A nanobody against tRNA (cytidine(34)-2'-O)-methyltransferase

The surface this nanobody covers is made of an acidic helix, the loop running out of it, and a neighbouring helical stretch, with a hydrophobic patch between them and charged side chains around the rim. It belongs to the tRNA (cytidine(34)-2'-O)-methyltransferase of Aeromonadales. All structures and outcomes here reflect a computed view of the interface, and none is a laboratory measurement.

Target sequence: MINIVLYRPQMPQNAGNIIRLSANCGAKLHFVGPLDFFMDDKKMLRAGLDYHEIANLTVHTSFEKFMENMNPKRLIASTIHGTATPSDFSFEDEDFLLFGRETSGLPDEVMQIIPEKFRLRIPMVEKSRCLNLSNAVAVMAYEAWRQLGFIGAKLP

Starting nanobody, a VHH of 118 residues: QVQLVESGGGLVQPGGSLRLSCVASGFTFSEYIMNWFRQAPGKEREFVAGVMRGEGGAYYADSVKGRFTVSRDDAKNTVYLQMNSLKPEDTGVYYCKRNKSKTSEGLWGQGTQVTVSS

Co-folded model of the target and the binder:
Amino acid sequence: MINIVLYRPQMPQNAGNIIRLSANCGAKLHFVGPLDFFMDDKKMLRAGLDYHEIANLTVHTSFEKFMENMNPKRLIASTIHGTATPSDFSFEDEDFLLFGRETSGLPDEVMQIIPEKFRLRIPMVEKSRCLNLSNAVAVMAYEAWRQLGFIGAKLP
Amino acid sequence: QVQLVESGGGLVQPGGSLRLSCVASGFTFSEYIMNWFRQAPGKEREFVAGVMRGEGGAYYADSVKGRFTVSRDDAKNTVYLQMNSLKPEDTGVYYCKRNKSKTSEGLWGQGTQVTVSS
């Protein structure tokens, strides 16, 4: 099972999209606070998420609490400073895929605990804008799931 | 039989240094993130530093960044805390903690006293 980890996501729309995406691909979803917006079940239901999608989310009050609670073996960052592409990286079961804030990415304090070989860059054409957070998560999560043989998927 | 034993605490002057050790037994040490917490008199226990399992790095509370270094030696089942530039505010009992996992609860050591006298 792959874990998706959003570090201090800033936009509720991205959060809602990723909650659904995580349910679609069978990933566990983690938000690492403090958050700039309030998330409760009633607001998420009004946004069109169902109860099973909402229950798939765990909110951690801080990065230290996330680390304490989840005991991750591998933190794999999506970053423009990455040294490998997702397709060149070998994902493993129980990997934690880490994504930063929409405007500023992952802070240096978090990046310095991630070995260079676990820093992945999604390929983009020269001089393009950074991917929207929801799109970056989708690209990384589905590549990891593909490498794990789409375990648990209803295949055609 | 599962235990964490801290050592290396003591009395030190402001600006001084101490190195704490925590020896683990009774479990597979390399499978766990290891942490240091501290508790000052009359205050709640607070996170100080953690070191990832495997190939990851270390992370710190803001109050100790640049002064403290956490490290581990998996061959010796030991986690260390190097504390430099100590301040009176660093006074307290320092606890080693093993993270919980899917199959086990978190585990605390007994603590070691650190006193920084002004």

Numbering is sequential along each chain and does not follow an antibody scheme. In the starting model, the binder's CDR2 covers the hydrophobic patch: M52 lies against target M67, P72, L75 and I113, and Y59 against target F63, E64, M67 and I113. All three CDRs converge on N71 in the target's loop. Around the edge, binder E55, K65, K97 and K102 form salt bridges with target K117, E109, E68 and E94, respectively. Each design makes one edit to the running best, which is initially this starting nanobody.

1. With G56S, the binder's predicted hold on the target loosens sharply. G56, in CDR2, only grazes target I113 and P115, and the serine does much the same while also brushing target K73. Elsewhere, binder R53 settles against target P72, and binder N99 loses its hydrogen bond to target N71. These small shifts hardly explain so large a loss. Glycine allows backbone angles that other residues find costly, so the loop may need it to turn properly.

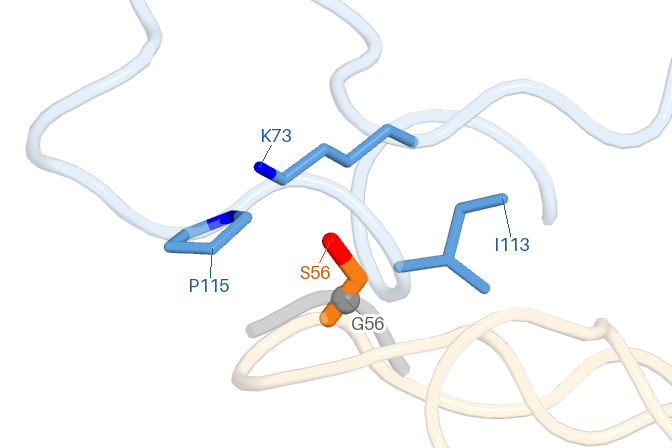
G56S beside target K73, I113 and P115, with the old side chain in gray, the new one in orange and the target's residues in blue. Each close-up shows one of several predicted models, with close polar atoms joined by dashes; the discussion ignores those that don't recur across predictions.

2. R53K seems, in the model, to hurt binding badly. The CDR2 arginine donates a hydrogen bond to the backbone of target N71 and lies along target K73. With lysine, the binder cannot be placed reliably, so there are no new contacts to read. The positive charge is retained, which suggests that what matters is the reach or hydrogen-bonding geometry of the guanidinium group.

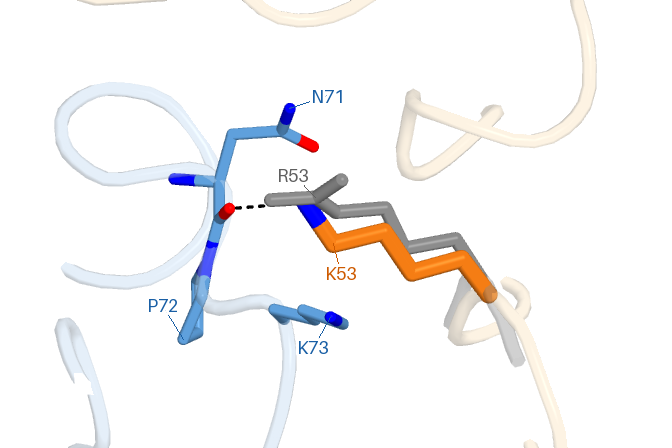
R53K, shown with target N71, P72 and K73.

3. With G57S applied, binding is expected to be greatly reduced. G57 makes a main-chain hydrogen bond with the backbone of target I113, fastening CDR2 beside the hydrophobic patch. Serine rests against I113 but lacks that bond. Binder M52 also comes off I113, binder Y59 leaves target E64, and binder N99 no longer hydrogen-bonds to target N71. A side chain here probably keeps the two backbones from approaching closely.

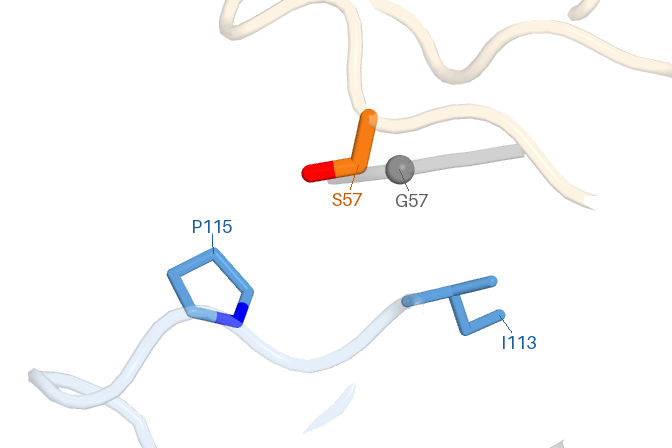
G57S near target I113 and P115.

4. Once R53V is introduced, the nanobody is predicted to become a much weaker binder. Valine still leans on target K73, but its side chain cannot replace the arginine's hydrogen bond to the backbone of target N71. Binder M52 loses target L75, and the bond from binder N99 to N71 goes too. Taken with the lysine result, this suggests that neither charge nor packing alone can stand in for arginine.

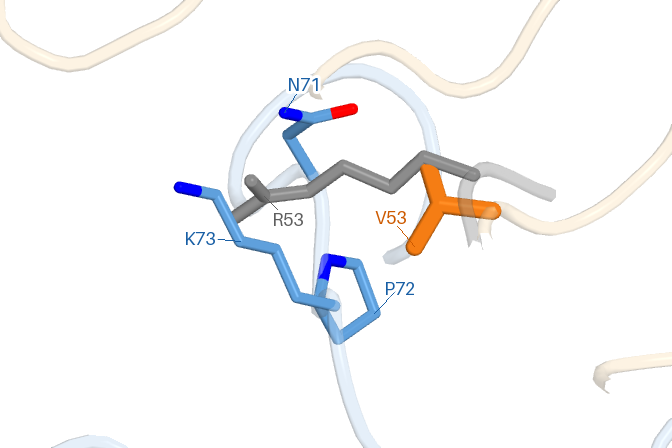
R53V alongside target N71, P72 and K73.

5. The likely effect of G57R, as computed, is that binding gets weaker. The glycine's main-chain bond to target I113 disappears, as do the contact of binder Y59 with target E64 and the hydrogen bond from binder N99 to target N71. In exchange, the arginine hydrogen-bonds to the backbone of target Q112 and stretches across target I113, I114 and P115, although its charge ends up near that of target R119. The added contacts may be why it costs less than serine.

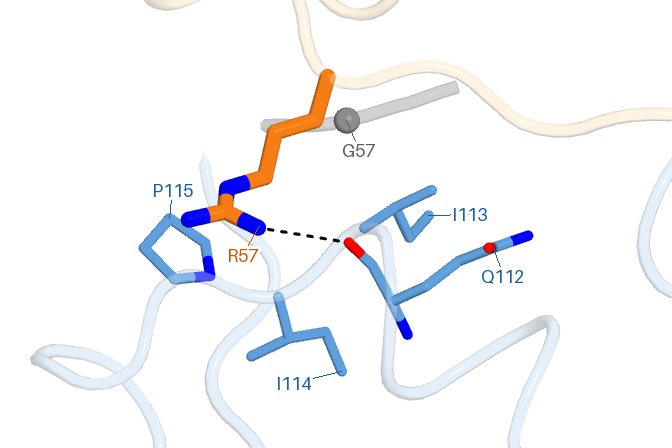
G57R with target Q112, I113, I114 and P115.

6. With I33V, the modelled grip on the target slackens a great deal. I33, in CDR1, sits against target N71 and P72 and hydrogen-bonds to N71 through its own backbone. Valine keeps the beta branch and is only one carbon smaller, yet no dependable bound arrangement emerges. The extra reach of isoleucine may be needed to seat CDR1 on the target's loop.

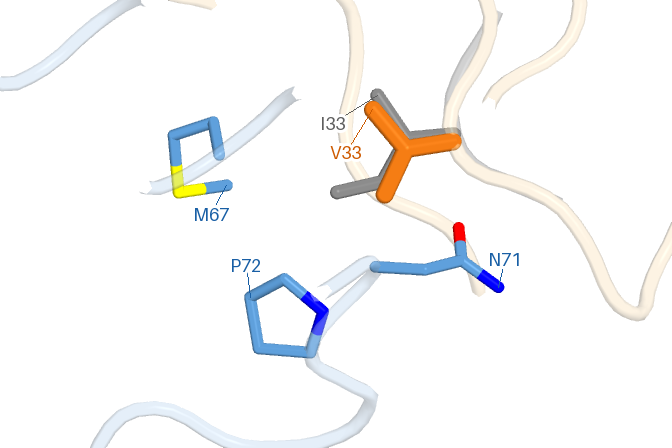
I33V next to target M67, N71 and P72.

7. I33L seems to do severe harm to predicted binding. Leucine has the same volume as isoleucine but branches one carbon further out. The model again cannot settle on a complex, so the fate of the contacts with target N71 and P72 is unknown. Since neither close relative will do, the position appears to select for shape as well as hydrophobicity.

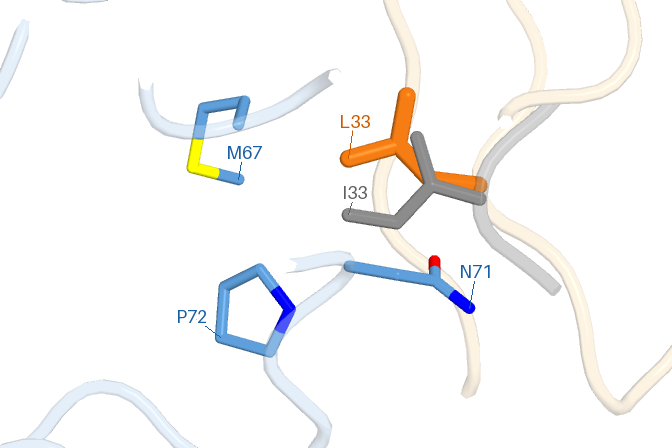
I33L, drawn with target M67, N71 and P72.

8. With G56D in place, computed binding is steeply reduced. The glycine's light touch on target I113 and P115 gives way to an uncertain placement of the whole binder. A carboxylate would be poorly accommodated beside those nonpolar residues, but neutral serine is also very costly here. The simpler inference is that both edits remove a glycine on which the loop's shape depends.

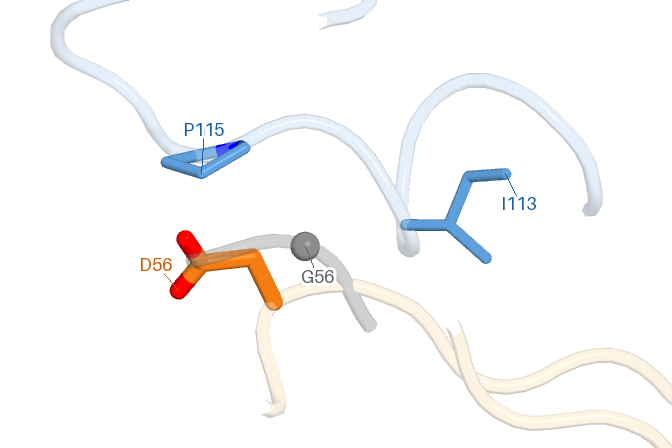
G56D laid onto the earlier design's pose, with target I113 and P115.

9. Once N99R is made, the nanobody becomes a far weaker binder in the prediction. N99, in CDR3, nestles against target E68 and N71, hydrogen-bonding to N71 and to the backbone of target M67. Arginine might look a natural partner for an acidic helix, but it yields no trustworthy complex. It is probably too long for a position so close to the target's main chain. The starting nanobody is still the running best.

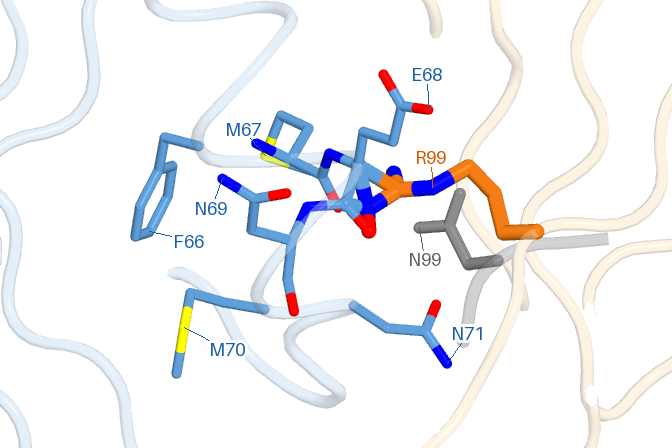
N99R among target F66, M67, E68, N69, M70 and N71.

10. The predicted effect of A58G is that binding gets stronger. The CDR2 alanine only skims target I113, and the glycine only skims target Q112 and I113, so little changes locally. The new packing is in CDR1, where binder I33 now reaches target M67. Removing the methyl group may let CDR2 relax and the binder sit more snugly on the hydrophobic patch. A58G is carried forward in the new running best.

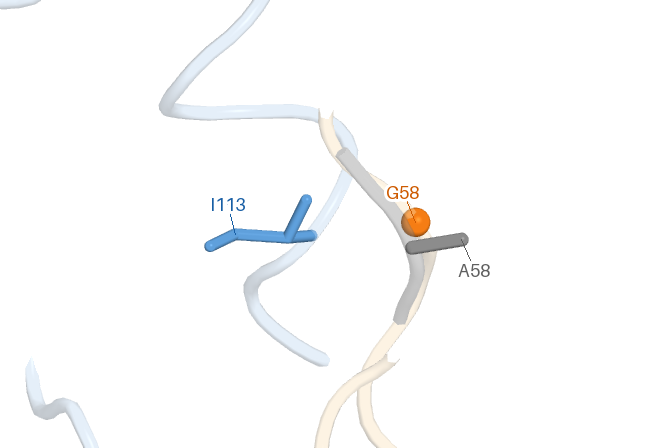
A58G beside target I113.

11. With N99Y added to A58G, the binder's hold is predicted to loosen drastically. The asparagine's close fit against target M67, E68 and N71 has no reliably modelled counterpart with tyrosine. Arginine and tyrosine differ in charge and shape but are both large, so bulk is the likeliest shared problem.

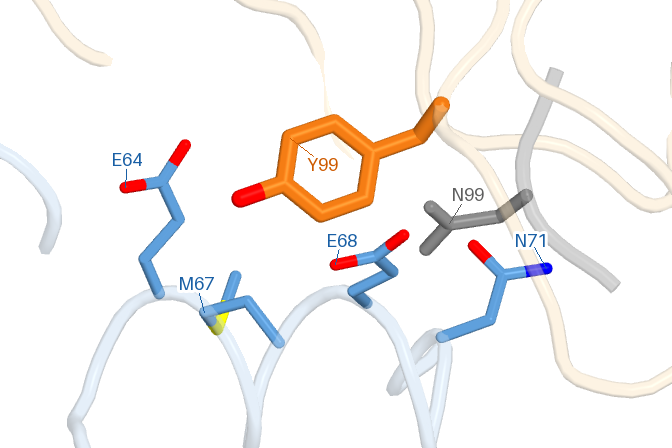
N99Y, shown with target E64, M67, E68 and N71.

12. K97R seems to matter little for modelled binding. Lysine and arginine both form the salt bridge from this CDR3 position to target E68, so a positive charge on a long side chain appears sufficient. Binder N99 loses its hydrogen bond to target N71 at no evident cost, which cautions against blaming earlier losses on that bond alone. The edit is not carried forward.

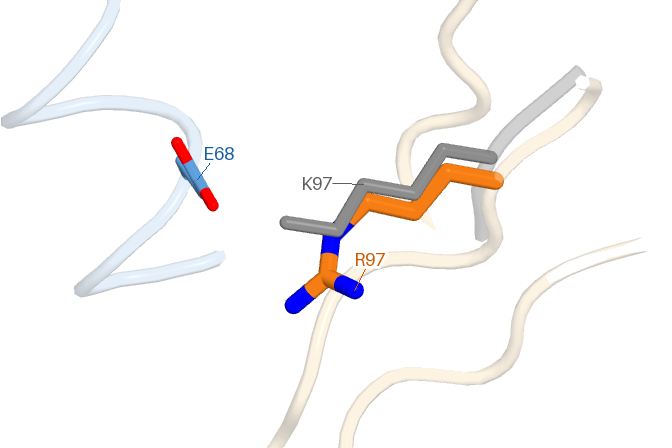
K97R and target E68.

13. With G57V applied, binding is expected to be reduced. Valine lies against target I113 without making the glycine's main-chain bond. Binder I33 comes away from target M67, binder Y59 from target F63, and binder N99 drops its hydrogen bond to target N71. Small polar, long charged and branched hydrophobic side chains all forfeit the same backbone pairing, which argues that this position is best left without one.

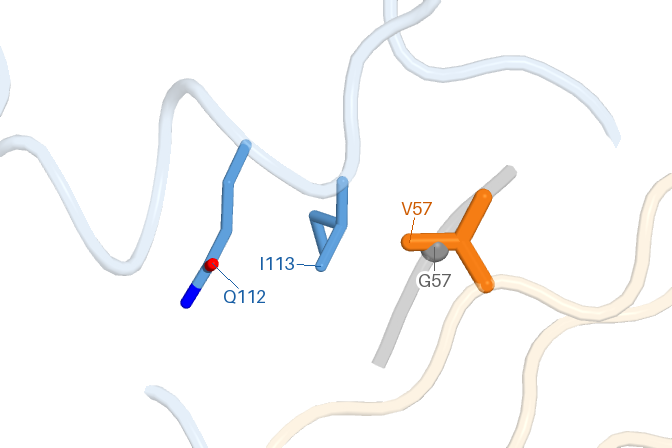
G57V near target Q112 and I113.

14. Once Y32D is introduced, the nanobody is modelled as a much weaker binder. The CDR1 tyrosine makes only glancing contact with target N71, and the aspartate makes no lasting contact at all. Its neighbours, binder E31 and I33, both lose their backbone hydrogen bonds to N71, and I33 leaves target M67. New bonds from binder R53 to N71 and the backbone of target P72, and from the backbone of binder K100 to N71, do not make up the difference. The tyrosine probably serves to hold CDR1 in shape.

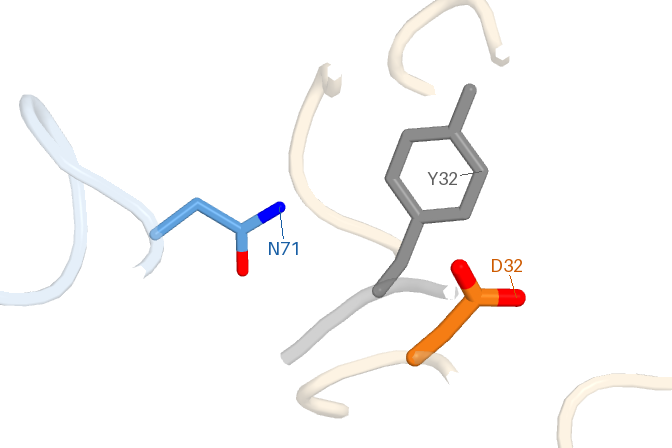
Y32D next to target N71.

15. The expected effect of N99S is that binding gets stronger. Serine gives up the asparagine's hydrogen bond to the backbone of target M67, but it still fits against target E68 and N71 and still hydrogen-bonds to N71. Binder K97 now lies along E68 as well as pairing with its charge, and binder K100 gains a main-chain hydrogen bond to the E68 backbone. The smaller residue plausibly lets CDR3 draw closer to the helix, consistent with the poor showing of arginine and tyrosine. N99S joins A58G in the running best.

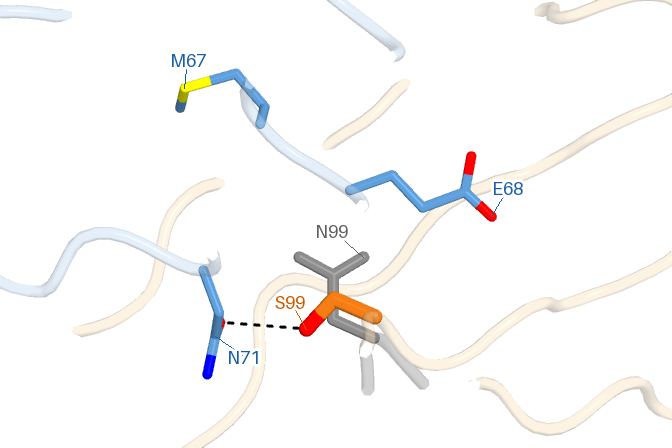
N99S with target M67, E68 and N71.

The best design overall is A58G/N99S. Its interface is modelled with confidence, and it is predicted to bind far better than the starting nanobody.

Final sequence: QVQLVESGGGLVQPGGSLRLSCVASGFTFSEYIMNWFRQAPGKEREFVAGVMRGEGGGYYADSVKGRFTVSRDDAKNTVYLQMNSLKPEDTGVYYCKRSKSKTSEGLWGQGTQVTVSS

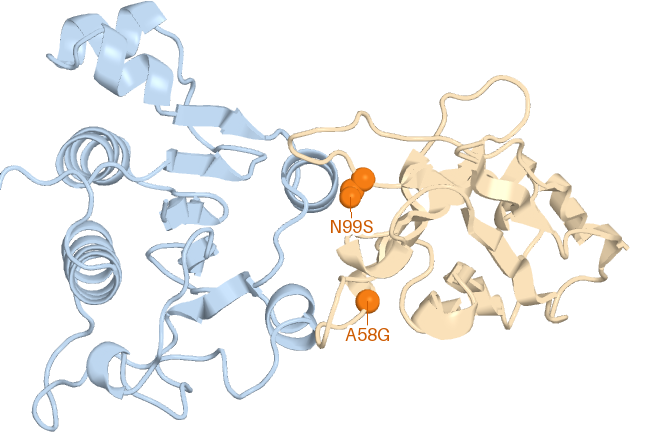
The whole final complex, with the target in pale blue, the binder in pale orange and the edited positions of A58G/N99S as orange spheres.

What the predictions favor on this target is a binder that covers the hydrophobic patch and brings its own backbone close on either side. Binder I33, M52 and Y59 provide the cover around target M67, with M52 and Y59 extending to target I113. Of these only position 33 is varied, and it prefers isoleucine to both valine and leucine. On one side, target N71 is held by the backbones of binder E31 and I33, by arginine at 53 and by a small polar residue at 99, preferably serine, while binder Y32 appears to support the arrangement. On the other, glycines at binder 56, 57 and 58 are favored, with G57 pairing with the backbone of target I113.

At the rim, lysine or arginine at binder 97 suits target E68. The salt bridges from binder E55, K65 and K102 persist, and binder D62 sits near the like charge of target E109, but none of these is tested. The predictions advise against side chains at binder 56 or 57, bulk at 99, aspartate at 32, and even conservative swaps at 33 and 53. Both gains come from making a side chain smaller, and in each the added packing appears at other binder residues.